# Side-chain replacements in a minibinder against a GFA family protein

The target is a GFA family protein from Pseudomonadota.

Target sequence: MLEGGCLCGAVRYAAAAAPRHECFCHCESCRRASGAPFVAWFCVPRAALRFVRGAPARFRSSERAERGFCAACGTTLTFEEDGSQWIDLTAASLDQPALAPPRAHLFVRSRLPWVVPGDGLPEFATWPPRQERIRKARGTLQWAGDLESMRRDR

Starting binder sequence: GDDRQALAQLAYQADWYDLDGEEAVENLRVLAADGDEDAERMYEVVLRNFPDVDALQRFLESQ

Co-folded model of the target and the binder:
């Protein structure tokens, strides 16, 4: 059970799921919304999250997303993309932030030049890349043959 | 070189999209076929660090 909330205690949450996608986001929207040079996030299924005291105020930060915060104290709490099964929470708002250690830096193309992390974590210019046509290759995958077919210079 | 860092990157990508070992390798293969040079390099890292897909799967599960 993950538990957390805002600075003043007006908004409290509990999530009955393990954290996923733990990251530092350097994008401009995260920076401006929080007032921080980057934000540590994790996500849980929306169905696993409950607000046990109060609820965040919401700001539509783009055509596709809302950001939640405490109306009383300003603490940044959530990010929600329309239609997603996932909701993001700020790792620093956890009662035990060590339960959601960041595992990557996202949106490093927007990283402030004086932010120099020393953690050795993977970095992505935006998000991890993926092809939508991923299929399982079980039974047809051959290590050496697949590598040679991928090479451009024969 | 930086095999450890490339493997951490692969593990994060696999977790982000909930990919098993076969899907993670297929993602690299398709990205590389589309010209992604990092995916080509990461595929080579996979081949030299894991004797088969089952070994990769166990690595991903340990992360």
């Amino acid at each position: 059970m993950l538990e957390g909330g805002c600075l003043c205690g007006a908004v409290r949450y509990a999530a009955a799921a393990a954290p996923r996608h733990e990251c530092f986001c350097h994008c401009e929207s995260c920076r401006r919304a929080s007032g921080a040079p980057f934000v540590a996030w994790f996500c849980v299924p929306r169905a696993a999250l409950r607000f046990v005291r109060g609820a965040p105020a919401r700001f539509r930060s783009s055509e596709r997303a809302e950001r939640g915060f405490c109306a009383a104290c300003g603490t940044t709490l959530t990010f929600e993309e329309d239609g997603s099964q996932w909701i993001d929470l700020t790792a620093a708002s956890l009662d035990q932030p060590a339960l959601a250690p960041p595992r990557a830096h996202l949106f490093v193309r927007s990283r402030l030049p004086w932010v120099v992390p020393g953690d050795g974590l993977p970095e992505f210019a935006t998000w991890p890349p993926r092809q939508e046509r991923i299929r399982k290759a079980r039974g047809t995958l051959q290590w050496a043959g697949d590598l040679e077919s991928m090479r451009r210079d024969r | 070189g930086d095999d450890r860092q490339a493997l951490a990157q692969l593990a994060y990508q696999a977790d982000w999209y909930d990919l098993d070992g076969e899907e993670a390798v297929e993602n690299l293969r398709v990205l590389a076929a589309d010209g992604d040079e990092d995916a080509e390099r990461m595929y080579e890292v996979v081949l030299r660090n894991f004797p088969d897909v089952d070994a990769l799967q166990r690595f991903l599960e340990s992360q």

All structures and effects on binding described here are a model's predictions, plausible estimates rather than measurements.

(1) Trp16→Asp + Tyr43→Ile reduces predicted binding. In the starting binder, Trp16 of helix 1 lies against target His21, Leu106, Trp127 and Pro128, while Tyr43 of helix 3 meets target Asp146 and Met150. The variant cannot be placed reliably. A small, charged aspartate probably suits the largely nonpolar Trp16 site poorly, although either replacement could contribute.

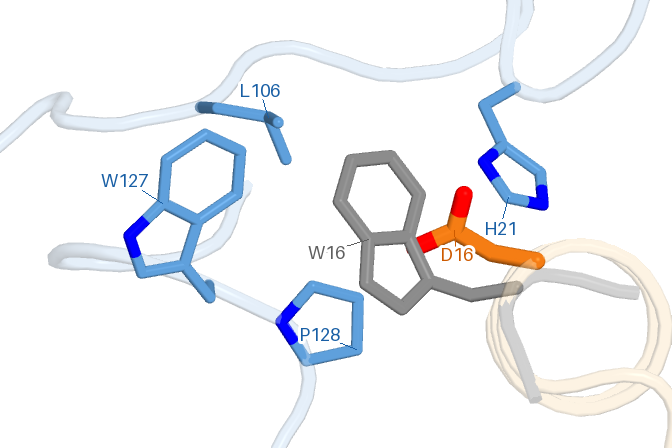
Trp16→Asp overlaid on the earlier pose near target His21, Leu106, Trp127 and Pro128, with the old side chain gray, the new orange and target residues blue. Dashes in these pictures mark polar contacts in a single prediction; the discussion ignores those that don't recur across predictions.

(2) With Glu26→Met + Leu31→Phe + Asp52→Arg, predicted affinity is lower. On binder helix 2, Glu26 originally rests against target Ile134, and Leu31 against target Pro129 and Gln131; the binder's loop residue Asp52 only grazes target Trp143. No dependable complex emerges. Phenylalanine may crowd the Pro129 region, but its effect is not isolated.

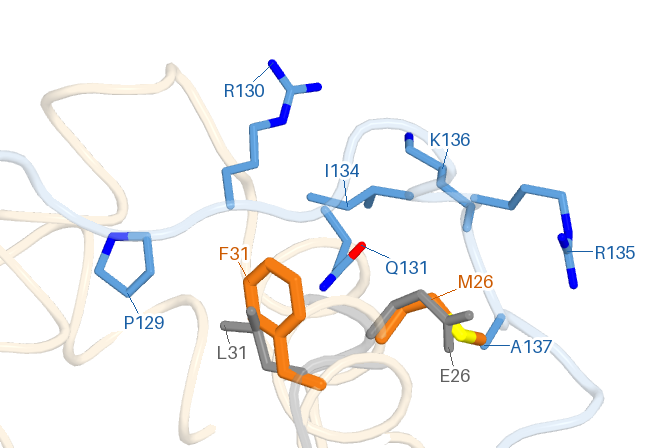
Glu26→Met and Leu31→Phe overlaid on the earlier pose near target Pro129, Gln131 and Ile134.

(3) Leu31→Ala + Asn49→Leu greatly improves predicted binding and becomes the working design. Alanine only brushes target Pro129 and Arg130, and binder position 49, in helix 3, has no persistent target contact with either side chain. The binder resettles: its Gln9 gains a hydrogen bond to the target's Glu123 backbone and its Asp36 reaches target Pro129, while its Tyr12 leaves target His21. Less bulk at position 31 may permit this fit, though Leu49 could act through the binder's fold.

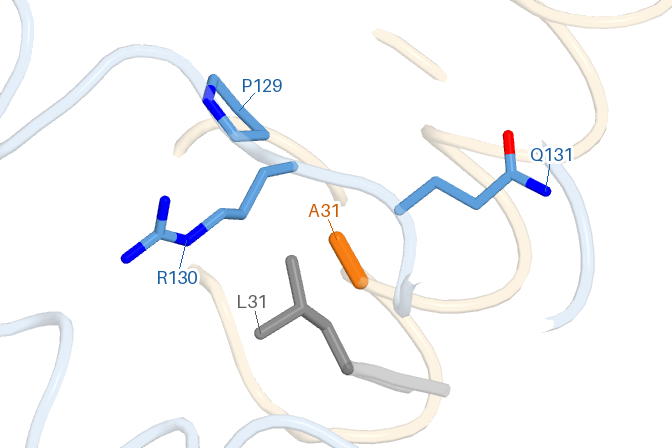
Leu31→Ala beside target Pro129, Arg130 and Gln131.

(4) The predicted effect of Tyr17→Arg + Asp18→Phe + Glu26→Asp is strongly negative. Binder Tyr17, in helix 1, hydrogen-bonds to the backbone of target Pro128 and lies against that residue and Arg130. Asp18, in the following loop, forms a salt bridge with target Arg20, whereas binder Glu26 is peripheral. The variant's placement is uncertain, plausibly because it removes the salt bridge and puts a positive charge near target Arg130.

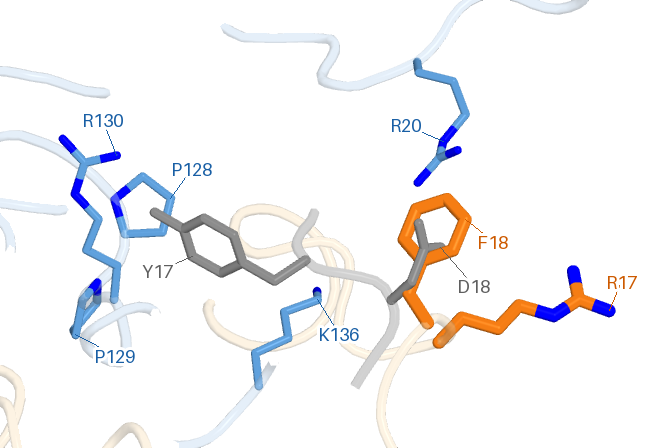
Tyr17→Arg and Asp18→Phe overlaid on the earlier pose near target Arg20, Pro128 and Arg130.

(5) Glu23→Gln + Asn27→Thr, both in binder helix 2, ranks far lower. Neutral glutamine gives up the salt bridge to target Arg138. Asn27 hydrogen-bonds to the backbone of target Pro129 and Gln131, but threonine merely rests against Gln131. The binder moves and loses contacts gained in design 3, suggesting that these polar links help hold that arrangement.

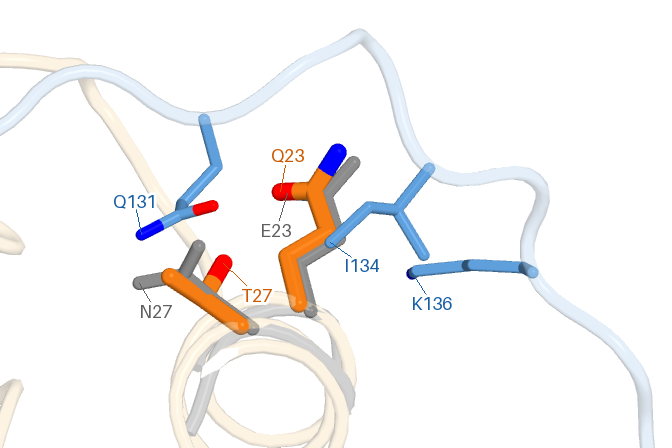
Glu23→Gln and Asn27→Thr near target Gln131, Ile134 and Lys136, with the old binder overlaid on the new pose.

(6) Tyr12→His + Trp16→Met is predicted to be highly damaging. Binder Tyr12, in helix 1, hydrogen-bonds to the target's Glu22 backbone and fits among target Arg103, Ala104, Phe124 and Pro128, a helical turn from Trp16. Shrinking both aromatic residues probably strips much of the buried surface, and the model finds no trustworthy binding mode.

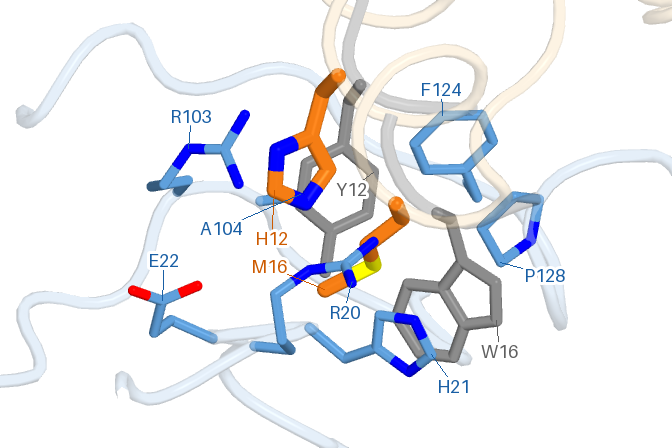
Tyr12→His and Trp16→Met overlaid on the earlier pose near target His21, Glu22, Arg103 and Phe124.

(7) For Gln9→Met + Asp38→Val, predicted binding is reduced. Methionine in binder helix 1 still covers target Pro122 and Phe124 but loses the hydrogen bond to the Glu123 backbone. Valine in helix 3 loses both the aspartate's bond to the target's Ala125 backbone and its contact with Phe124. The binder shifts, and this target loop appears to need polar partners as well as nonpolar cover.

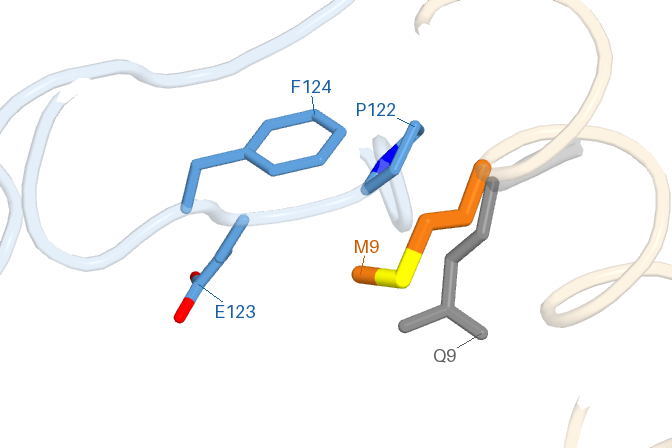
Gln9→Met near target Pro122, Glu123 and Phe124, with the old binder overlaid on the new pose.

(8) Tyr12→His + Asn27→Lys + Met42→Leu gives much lower predicted affinity. The replacements affect the binder's Tyr12 site, its Asn27 hydrogen bonds and the contact of its helix 3 Met42 with target Pro129. Lysine also brings positive charge near target Arg130. Without a credible model of the complex, these possible causes cannot be separated.

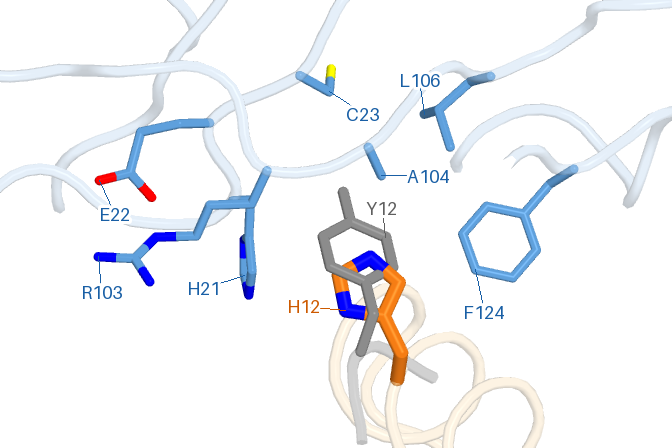
Tyr12→His near target Glu22, Arg103, Ala104 and Phe124.

(9) Trp16→Thr + Asn27→Tyr has a large negative predicted effect. Binder Thr16 keeps the main-chain hydrogen bond and contact with target His21 but no longer reaches Leu106, Trp127 or Pro128. Binder Tyr27 trades the asparagine's hydrogen bonds for contact with target Pro129 and Trp143 as the binder repositions. The new contacts apparently cannot make up for those lost.

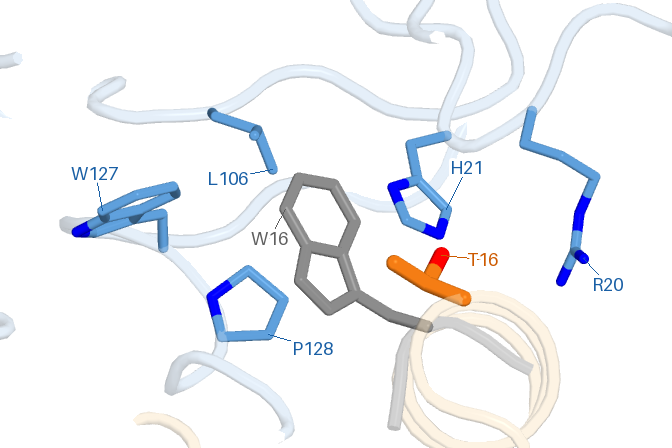
Trp16→Thr near target His21, Leu106, Trp127 and Pro128.

(10) Predicted binding is sharply reduced by Tyr12→Trp + Asp15→Trp + Asp34→Phe. Binder Asp15, in helix 1, forms a salt bridge with target Arg103 and a main-chain hydrogen bond with target Arg20; Asp34, in helix 2, has only marginal contact with target Leu147 and Arg151. The variant has no well-defined position. Tryptophan cannot supply the salt bridge and may be too large for the Tyr12 site.

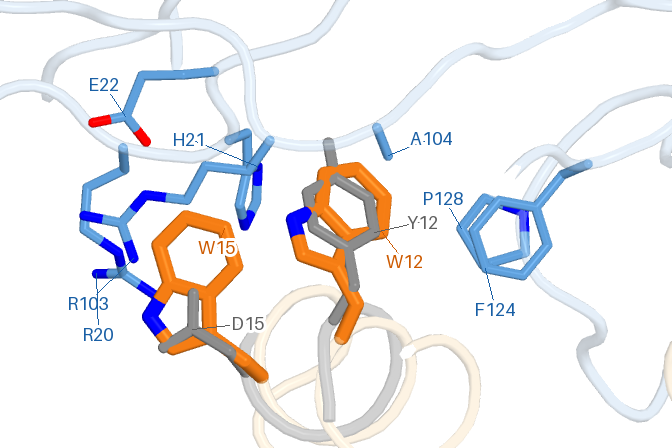
Tyr12→Trp and Asp15→Trp near target Arg20, Glu22, Arg103 and Phe124.

(11) Tyr12→Leu + Glu23→Ala + Gly35→Glu leaves predicted binding essentially unchanged, and the working design stays as it is. Binder Leu12 loses the bond to target Glu22 but keeps the tyrosine's other neighbours and adds target Pro122. Binder Ala23 and the loop residue Glu35 make no lasting target contact. The binder shifts, bringing its Trp16 against target Cys23. Nonpolar filling at position 12 may matter more than the hydroxyl, and the salt bridge to target Arg138 appears dispensable here.

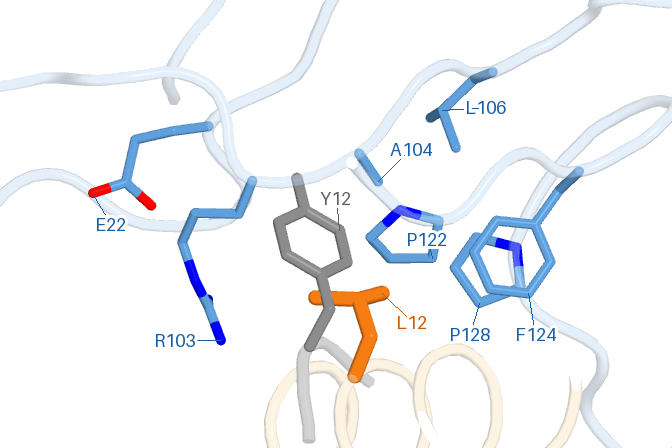
Tyr12→Leu among target Arg103, Ala104, Pro122, Phe124 and Pro128.

(12) Gln5→His + Tyr17→Leu ranks much lower. Binder His5, in helix 1, retains target Pro122 and adds a hydrogen bond to the Glu123 backbone. Binder Leu17, however, keeps only target Arg130, losing both the contact and the hydrogen bond with Pro128, and the salt bridges to target Arg20 and Arg138 disappear. Loss of the tyrosine's ring and hydroxyl is the likelier cause.

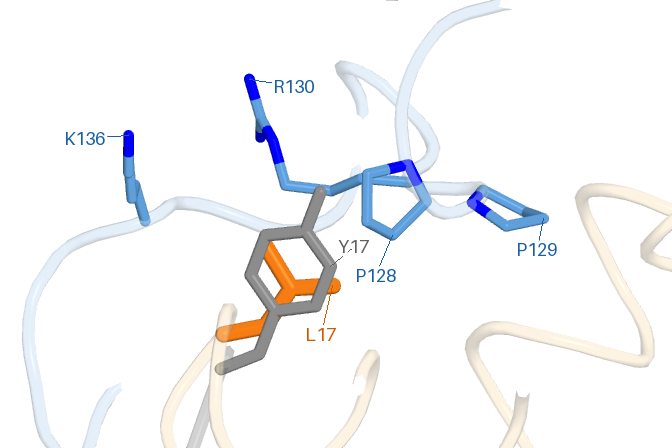
Tyr17→Leu beside target Pro128, Pro129 and Arg130.

(13) Gln5→Val + Val30→Ala is predicted to be very damaging. Binder Val5 loses touch with target Pro122, while Ala30, in helix 2, gains a contact with target Gln131 that valine lacked. The binder moves and its salt bridge to target Arg138 breaks. Valine's low helix propensity could count at position 5, but these modest contact changes do not explain so large an effect.

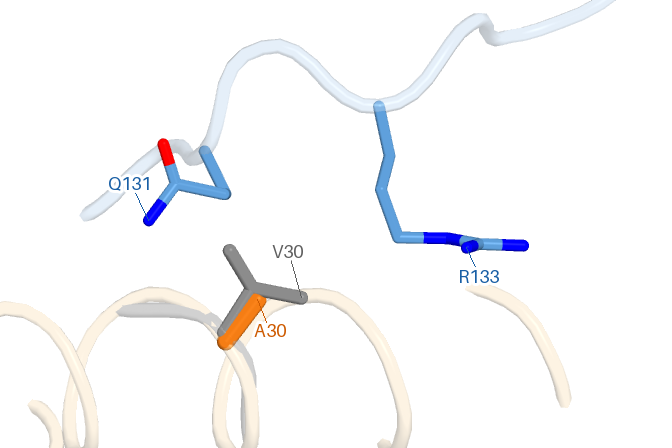
Val30→Ala near target Gln131 and Arg133, with the old binder overlaid on the new pose.

(14) With Trp16→His + Asp34→Arg + Gly35→Trp, predicted affinity is far lower. Binder His16 holds target His21 and Pro128 but falls short of Leu106 and Trp127. In the displaced binder, Arg34 only skims target Gln131 and Trp35 finds no regular partner. The smaller ring probably underfills its site, and replacing glycine may also strain the binder's loop.

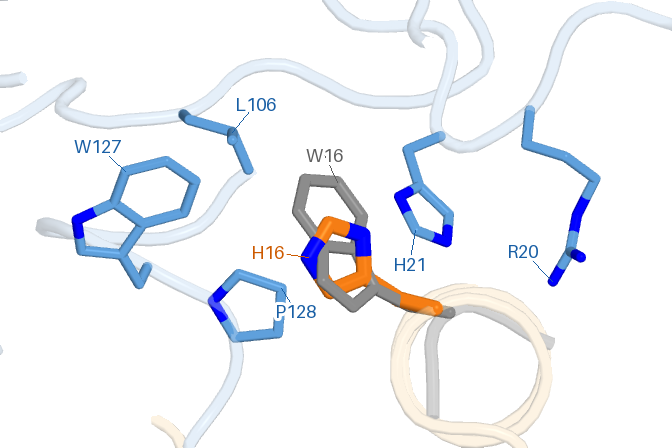
Trp16→His near target His21, Leu106, Trp127 and Pro128.

(15) Gln9→Glu + Glu26→Asp + Asn27→Phe greatly reduces predicted binding. Binder Gln9 and Asn27 both hydrogen-bond to the target backbone, at Glu123 and at Pro129 and Gln131 respectively, whereas position 26 contributes little. Neither glutamate nor phenylalanine would normally donate such bonds, and glutamate may be repelled by target Glu123. This remains conjecture, since the variant cannot be positioned with confidence.

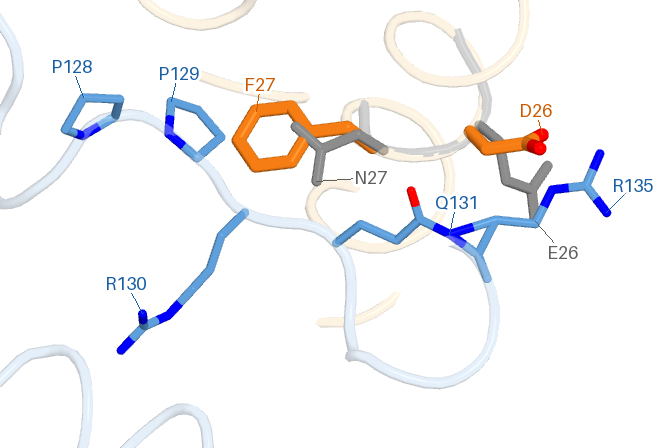
Glu26→Asp and Asn27→Phe overlaid on the earlier pose near target Pro129, Arg130 and Gln131.

(16) Gln13→Met + Glu23→Gln + Asn27→Thr improves predicted binding and becomes the working design. In binder helix 1, Met13 lies against target Pro128 and Pro129, which glutamine scarcely reached. Binder Gln23 again forgoes the salt bridge, and Thr27 makes no hydrogen bonds but now contacts target Pro129, Arg130 and Gln131. Design 5 differs only in lacking Met13, so methionine accounts for the reversal, probably because its flexible nonpolar chain suits the proline rings.

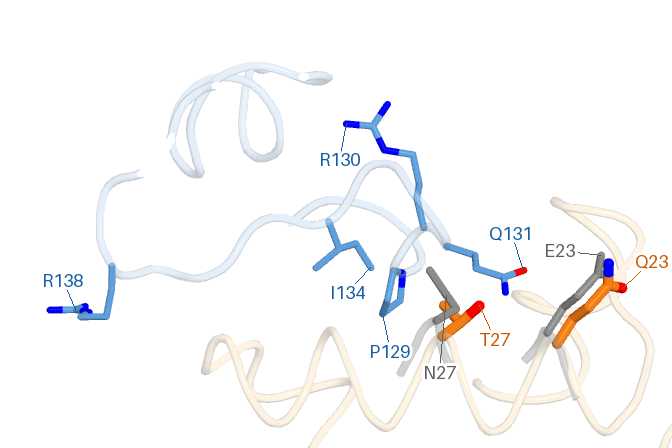
Glu23→Gln and Asn27→Thr near target Pro129, Arg130, Gln131 and Arg138.

(17) The predicted effect of Gln9→Arg + Asp15→Thr + Gly35→Val is markedly negative. Binder Arg9 keeps the bond to target Glu123 and the contact with Phe124 but leaves Pro122. Binder Thr15 retains the main-chain bond to target Arg20 without the salt bridge to Arg103, and position 35 remains off the interface. Losing an acid beside these arginines is a plausible cause, though not an isolated one.

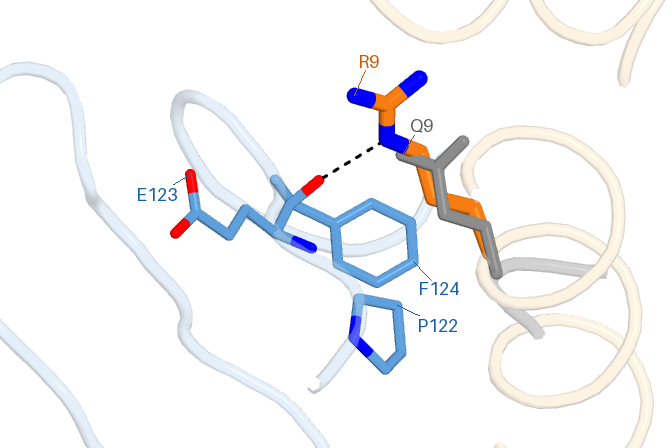
Gln9→Arg beside target Pro122, Glu123 and Phe124.

(18) Ala8→Lys + Ala31→Lys ranks far below the working design. Binder Lys8, in helix 1, keeps target Pro122 and adds a hydrogen bond to the Gly120 backbone, while binder Lys31 extends to target Trp143 and Met150. These added contacts do not explain the outcome, although placing charged side chains against nonpolar surface may carry a desolvation cost.

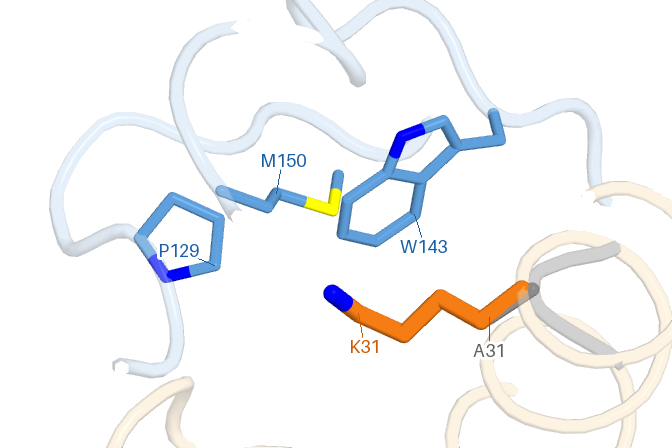
Ala31→Lys near target Pro129, Trp143 and Met150, with the old binder overlaid on the new pose.

(19) For Tyr12→His + Val30→Ser, predicted affinity is lower. Binder His12 gains target Pro122 but loses Pro128 and the bond to Glu22, and binder Ser30 only brushes target Gln131 and Glu132. The binder's Ala8 and Gln9 also leave target Pro122. Since leucine was tolerated in design 11, histidine may be too polar for position 12, though serine could also destabilize helix 2.

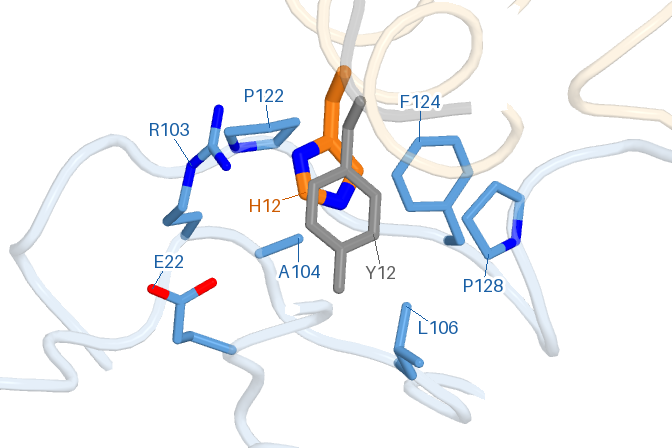
Tyr12→His among target Arg103, Ala104, Pro122 and Phe124.

The best design overall is design 16, which carries Gln13→Met + Glu23→Gln + Asn27→Thr + Leu31→Ala + Asn49→Leu. It ranks far higher than the starting binder, and its interface is predicted with confidence.

Final binder sequence: GDDRQALAQLAYMADWYDLDGEQAVETLRVAAADGDEDAERMYEVVLRLFPDVDALQRFLESQ

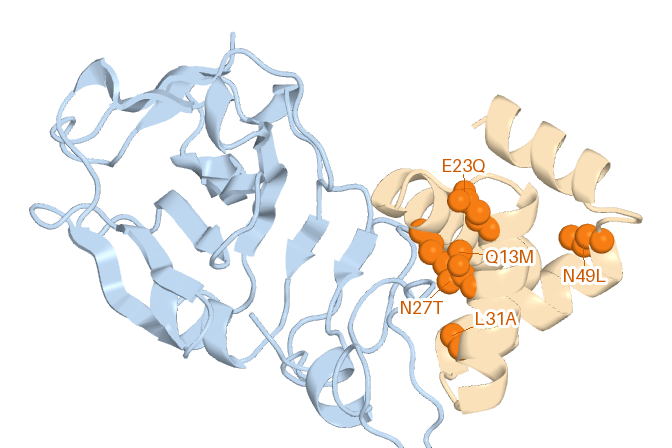
The final complex, with the target pale blue, the binder pale orange and side chains that differ from the start shown as orange spheres.

The predictions favor an interface carried by binder helix 1, lying along the target loop from Gly120 to Gln131 and reaching Arg20 to Glu22 and Arg103 to Leu106. Position 16 favors tryptophan, and position 17 tyrosine, whose ring and hydroxyl both suit target Pro128. Position 12 takes tyrosine or possibly leucine. A flexible nonpolar residue at position 13 covers the target's Pro128 and Pro129, and this methionine is the only replacement whose predicted benefit is isolated.

Around this core, the predictions favor binder Gln5, Gln9 and Asp38 as hydrogen-bond partners for the target backbone, and Asp15 opposite target Arg103. Alanine suits binder positions 8 and 31, while Ala39 and Met42 help enclose target Pro129. Binder position 27 takes asparagine, or threonine when Met13 is present.

The changes to avoid, with the caution that each was tested alongside others, are smaller side chains at binder position 16, histidine or tryptophan at 12, removal of Tyr17 or Asp15, charge at 8 or 9, and long or bulky residues at 27 and 31.